How can a small protein grip a surface that mixes oily side chains with charged and polar ones? It has to cover the first kind without stranding the second away from water. That is the problem this site on a fluoroacetyl-CoA-specific thioesterase-like domain-containing protein from Pseudomonadota poses for a 63-residue minibinder. All structures and outcomes here are computed, not measured.

The target: MNVLEKVAVGITGETVVTVTHDMTVQHFLATMPPVYATPVMILHMEEACTASIAGLLPEGYVSVGMEVNVRHLAATPVGRTVRVSSRVRQIDPKSVLFDVEAWDGSRKIGDGTHRRGVINVAAFEKRFGVN

The starting binder: MFFMSEEEFAKFLRAVVEGKFGVKFTPFEVFYLALQNFGDPRIARKMKRRYEELLREKRRRRR

Modelled complex:
Amino acid sequence: MNVLEKVAVGITGETVVTVTHDMTVQHFLATMPPVYATPVMILHMEEACTASIAGLLPEGYVSVGMEVNVRHLAATPVGRTVRVSSRVRQIDPKSVLFDVEAWDGSRKIGDGTHRRGVINVAAFEKRFGVN
Amino acid sequence: MFFMSEEEFAKFLRAVVEGKFGVKFTPFEVFYLALQNFGDPRIARKMKRRYEELLREKRRRRR
């Protein structure tokens, strides 16, 4: 069974968020400025990728993160709307490689790649003891 | 991925449920993330159950 048969190069995903203080580096470390945190940007990039292909996987399969290789190019203060997008670049037998970007208006604030593996939930849960 | 203590991971899950990062996880995704962080399926199940409880608590307060 080709678990990725419905996934095609060029499929896109998107997540749009307004930066709150909880999403800033200052939330994690009070001495830092209140700007959009790199790990939160990565979390939003993963969400865009996941959502873009979730409905294309066979029943019982999900994607999980394997690699993150991104640049965080600019600081973004609280109150800005960030648009995070993904695009399928390459499809391998059990994983999908995405291009990802993050934008604050017309300003690119991040880009790179993200790889997601595809696994069977029931098999994984049985192996790791959910019975 | 940062290594978190059990206390830190639980705080992270509460922040997710409260919508602080603008993202949602399924209970399976929480199990997977916890397994990556702790390397111990028993702790990962504990975190998944904790997350499920937090989701139920949020639904009761909103409904």

Each mutant is compared with the baseline, the best design so far. Swaps are always in the binder.

Do K11A and V23P together compromise predicted binding? Yes, they do. Binder Val23 rests against target Leu43 and Glu47, while Lys11 has no steady partner. The mutant cannot be placed on the target with confidence. Proline may distort the loop, but neither swap is tested alone.

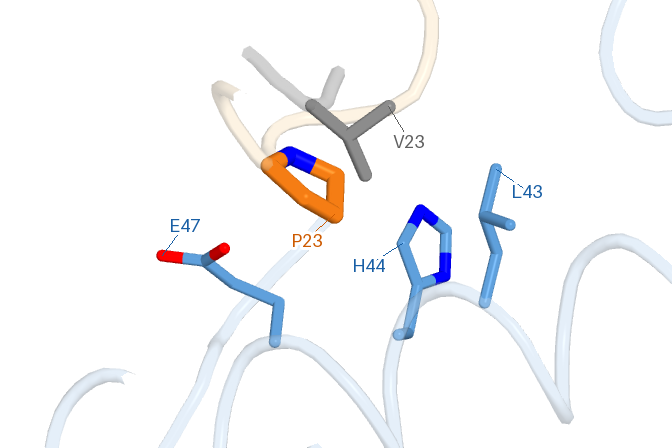
V23P near target Leu43, His44 and Glu47, with the old side chain gray, the new one orange and target residues blue. Dashes in these pictures mark polar contacts in a single prediction; the description keeps to bonds found in a majority of the models.

Is F21L a gain, a loss or neutral for modelled binding? A gain, and it joins the baseline. In a binder loop, Phe21 lies against target Asp22, Phe28 and Val40. Leucine gives up those contacts but keeps the backbone hydrogen bond to target His44, and binder Met1 reaches target Ile42. The smaller side chain may fit more easily, though the contacts leave the reason unclear.

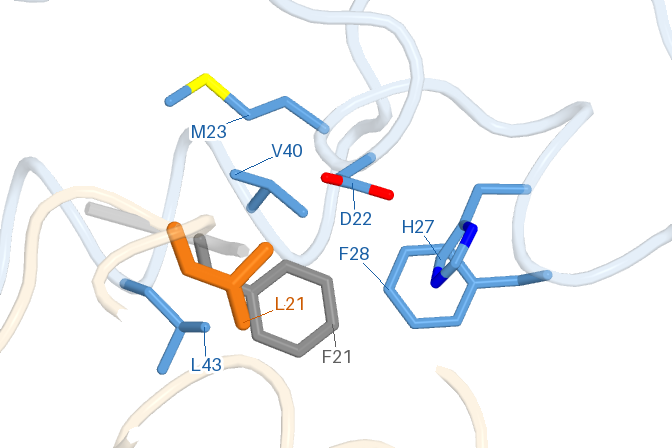
F21L with target Asp22, Met23, His27, Phe28, Val40 and Leu43.

Is predicted binding preserved, improved or reduced after E8Q and F25L? Improved, and both are carried forward. Gln8, in the binder's first helix, grazes target Phe28 where glutamate had no steady contact, while loop position 25 loses its faint touch on target Leu43. Binder Lys11, Phe12 and Lys20 newly engage target His27, Phe28 and Thr20, respectively, though Met1 and Tyr32 each lose a contact. The first helix may sit better, but neither swap can claim sole credit.

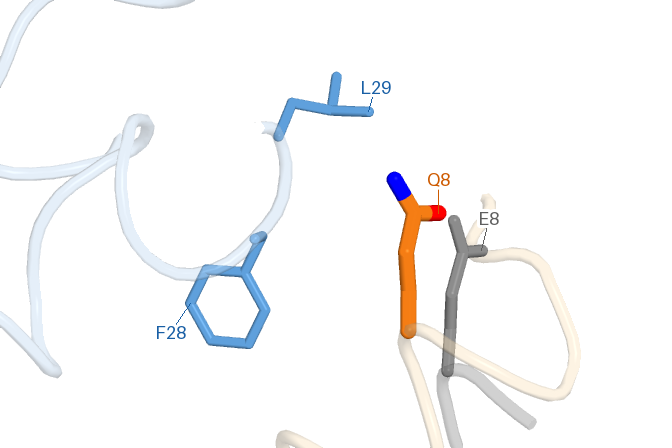
E8Q beside target Phe28 and Leu29.

What is the computed verdict on E29D: tighter, looser or the same? Looser. Glu29, in the binder's second helix, just brushes target Thr50. The shorter aspartate has no steady partner, and binder Phe12 leaves target Phe28. With the charge unchanged, reach may be what matters.

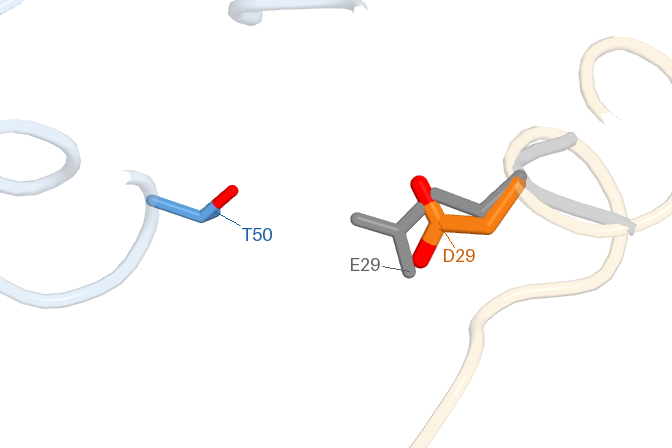
E29D near target Thr50.

Is V23A expected to improve binding, or is it a liability? A liability. Binder Val23 spans target Leu43 and Glu47, whereas alanine reaches only Leu43. Binder Leu21 picks up Leu43, but Phe12 slips off target Phe28. Valine's two methyl groups probably help cover this helical surface.

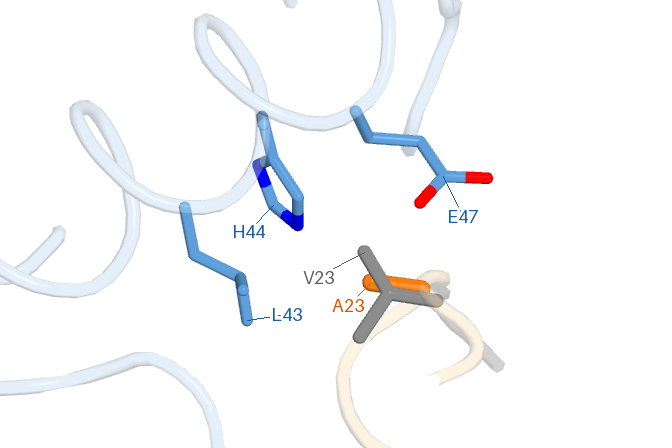
V23A with target Leu43, His44 and Glu47.

Does V16I compromise modelled binding? No, it roughly matches the baseline, which stays. Neither side chain makes steady target contact from this first-helix position. Binder Leu21 gains target Leu43 and Phe12 loses target Phe28, just as with V23A, so those shifts alone do not decide an outcome.

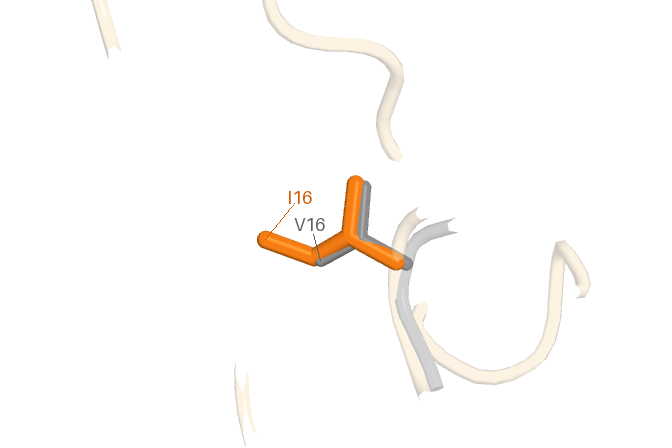
V16I, with no target residue close enough to be drawn.

Would A15S be labelled a predicted gain, loss or neutral change? A gain, and it enters the baseline. Ala15, in the binder's first helix, only skims target Asp22 and His27. Serine hydrogen-bonds to both and nestles against Asp22. A hydroxyl can both donate and accept hydrogen bonds while adding little bulk, which plausibly suits this polar pair.

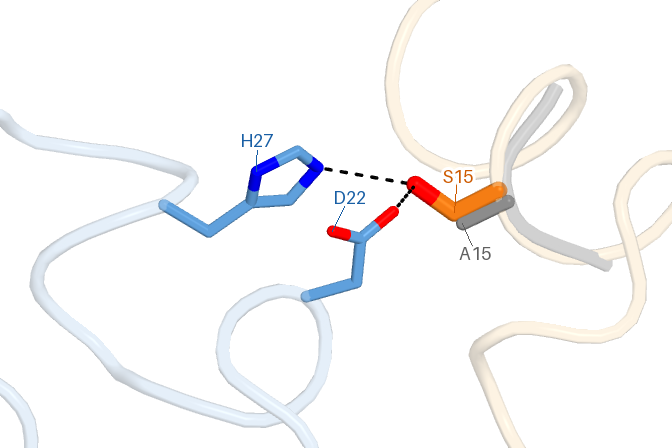
A15S beside target Asp22 and His27.

With E29D and Y32F, is computed binding preserved, improved or reduced? Greatly reduced. Binder position 29 again loses target Thr50. In the same helix, Phe32 keeps tyrosine's contacts with target Val64 and Phe124 and adds Ile119. Farther off, binder Met4 and Gln8 release target Phe28, and Ser15 loses its hydrogen bond to target Asp22. E29D alone cost less on an earlier baseline, so removing the hydroxyl may contribute, though the local contacts do not show how.

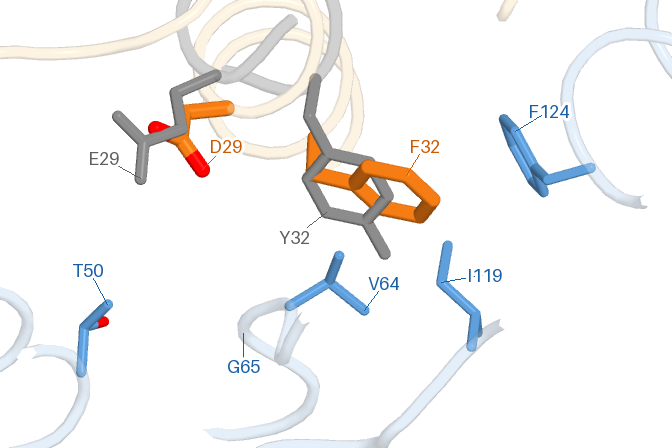
Y32F and E29D with target Thr50, Val64, Gly65, Ile119 and Phe124.

Is F28I predicted to bind tighter, looser or the same? Looser. The binder's Phe28, in its second helix, lies against target Val62, Ile119, Val121, Phe124 and Glu125. Isoleucine keeps only Phe124 and adds Val130, while binder Tyr32 gains a hydrogen bond to the target's Gly65 backbone. A broad ring seems to fill this mostly oily hollow better than a branched chain.

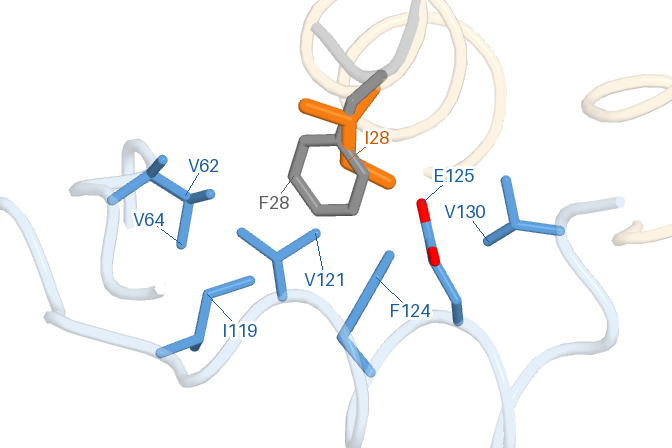
F28I among target Val62, Val64, Ile119, Val121, Phe124, Glu125 and Val130.

Does F31Y help modelled binding or harm it? Neither, and the baseline stands. Binder Phe31, a turn along that helix, meets target Phe124, Phe128 and Val130. Tyrosine loses Phe128, as does binder Arg45, which was hydrogen-bonded to its backbone. The retained ring apparently covers enough of the patch.

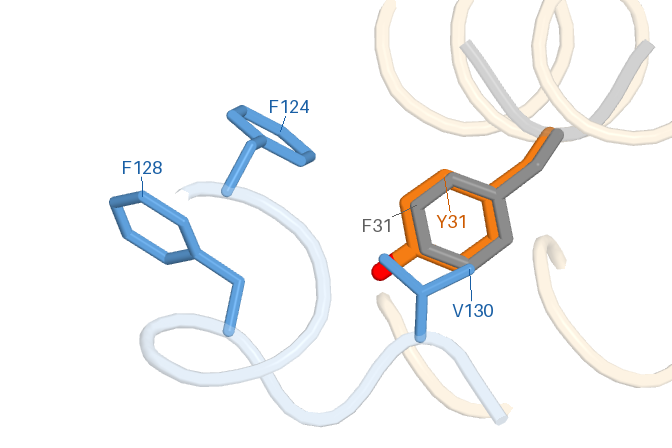
F31Y with target Phe124, Phe128 and Val130.

Are V23A and Q36N together expected to compromise binding? Yes. Binder Ala23 again misses target Glu47. Gln36, in the second helix, hydrogen-bonds to the target's Gly65 backbone; the shorter asparagine does not, and binder Tyr32 bonds there instead. Since V23A is unfavorable alone, the part played by Q36N is uncertain.

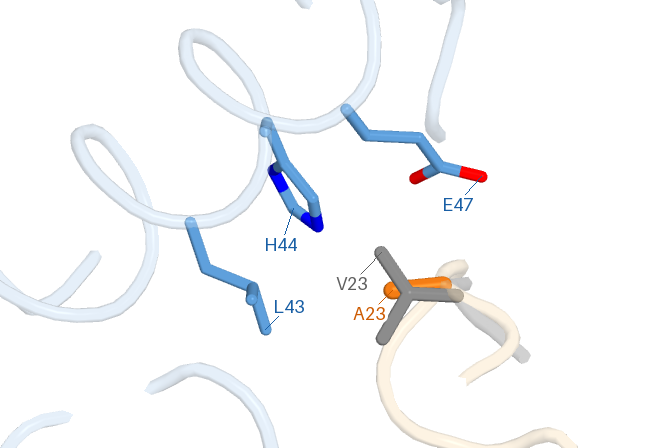
V23A near target Leu43, His44 and Glu47.

Do F12Y and F28L amount to a computed gain, a loss or no change? A large loss. Binder Tyr12 keeps phenylalanine's contacts with target Phe28 and Leu43 and adds Pro39. Binder Leu28 holds target Val62, Ile119 and Phe124 but loses Val121 and Glu125. Binder Met4, Gln8 and Ser15 also lose contacts. An underfilled hollow would echo F28I, but either swap could contribute.

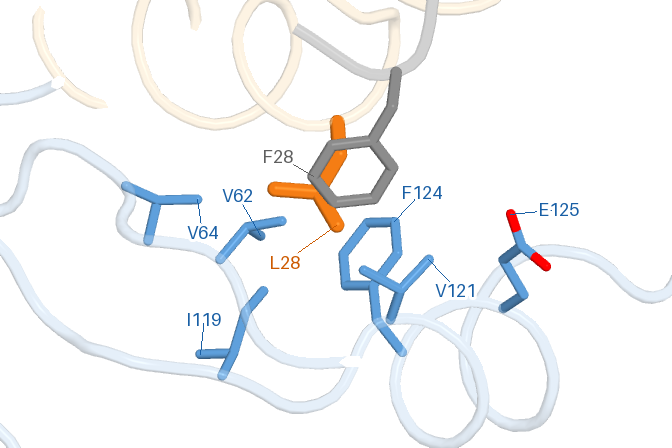
F28L among target Val62, Val64, Ile119, Val121, Phe124 and Glu125.

Do E29D and Q36N leave predicted binding preserved, improved or reduced? Reduced. Both shorten a binder side chain, giving up target Thr50 and the Gly65 backbone, respectively. New contacts from binder Tyr32 to Gly65 and from Met1 to target Pro39 do not compensate. E29D is already unfavorable alone, so Q36N remains unresolved.

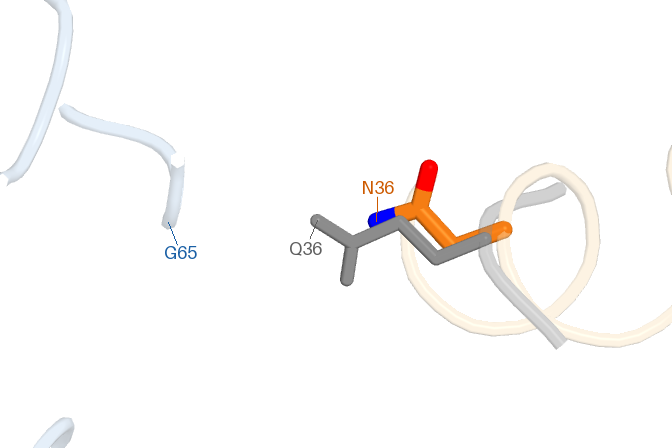
Q36N beside target Gly65.

Tighter, looser or the same: what is predicted for S15D? Much looser. Binder Ser15 hydrogen-bonds to target Asp22 and His27, but aspartate only grazes His27. Binder Met4, Gln8 and Lys11 also lose their hold on target Phe28 or His27. Repulsion from Asp22 is a likely cause, consistent with neutral serine faring best here.

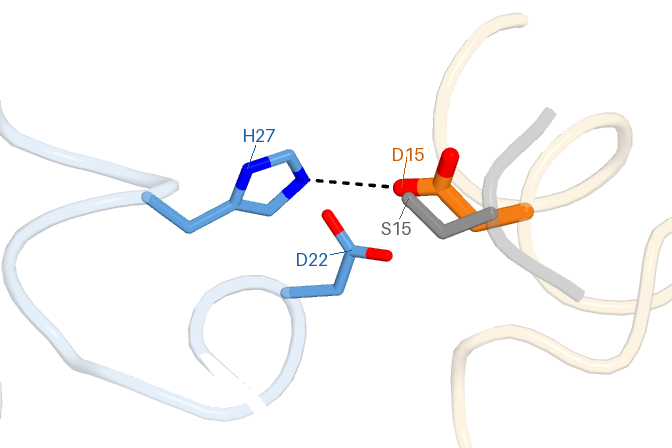
S15D with target Asp22 and His27.

Is F31A an asset or a liability for modelled binding? A liability. Where the binder's ring covers target Phe124, Phe128 and Val130, alanine just brushes Val130, and Arg45 loses its bond to the Phe128 backbone. Binder Leu35 reaches Phe124 and Lys48 forms a salt bridge with target Glu125, yet these do not suffice. Together with F31Y, this suggests a need for a large side chain.

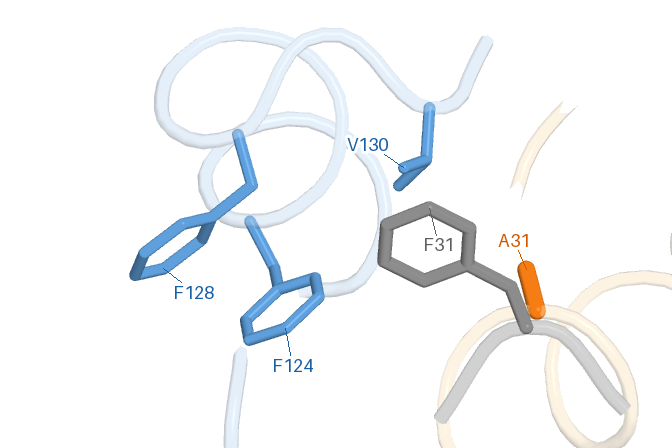
F31A with target Phe124, Phe128 and Val130.

Does L21D compromise computed binding? Yes, severely. In this baseline, binder Leu21 leans on target Asp22 and Met23 and makes a backbone hydrogen bond to His44. With aspartate, no reliable placement emerges. A negative charge near Asp22 is probably unwelcome where nonpolar leucine and phenylalanine both find a place.

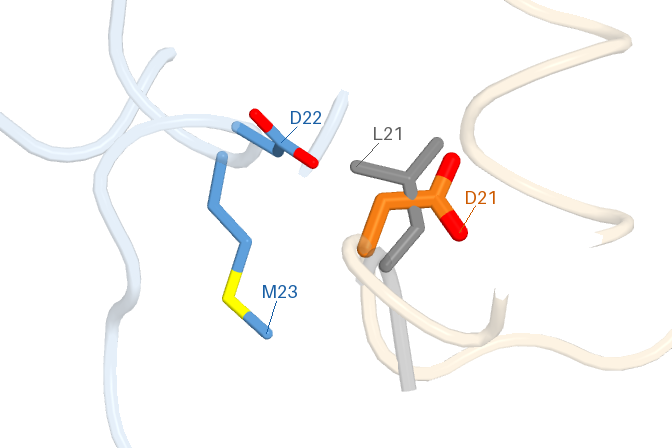
L21D near target Asp22 and Met23.

The best design overall carries E8Q, A15S, F21L and F25L. It is predicted to bind far better than the start, with a confidently modelled interface.

Its sequence: MFFMSEEQFAKFLRSVVEGKLGVKLTPFEVFYLALQNFGDPRIARKMKRRYEELLREKRRRRR

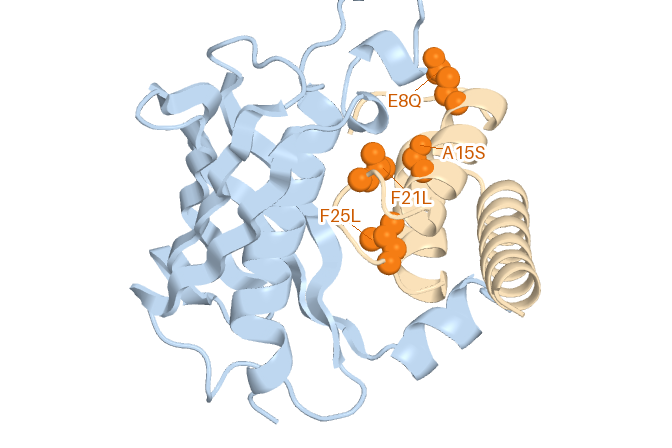
The final complex, with the target pale blue, the binder pale orange and side chains that differ from the start as orange spheres.

So what does this target want? The predictions favor phenylalanine at binder position 28, filling the hollow around target Val62, Ile119, Val121 and Phe124, and an aromatic ring at 31 against target Phe124 and Val130. Around target Asp22, they favor a small, neutral hydrogen-bonding serine at binder position 15 and a nonpolar leucine at 21. Binder Val23 suits target Leu43 and Glu47. Keeping binder Glu29 is also favored, as, less certainly, is keeping Phe12, Tyr32 and Gln36. The predictions argue against shrinking binder positions 23, 28 or 31, and most strongly against placing a negative charge beside target Asp22.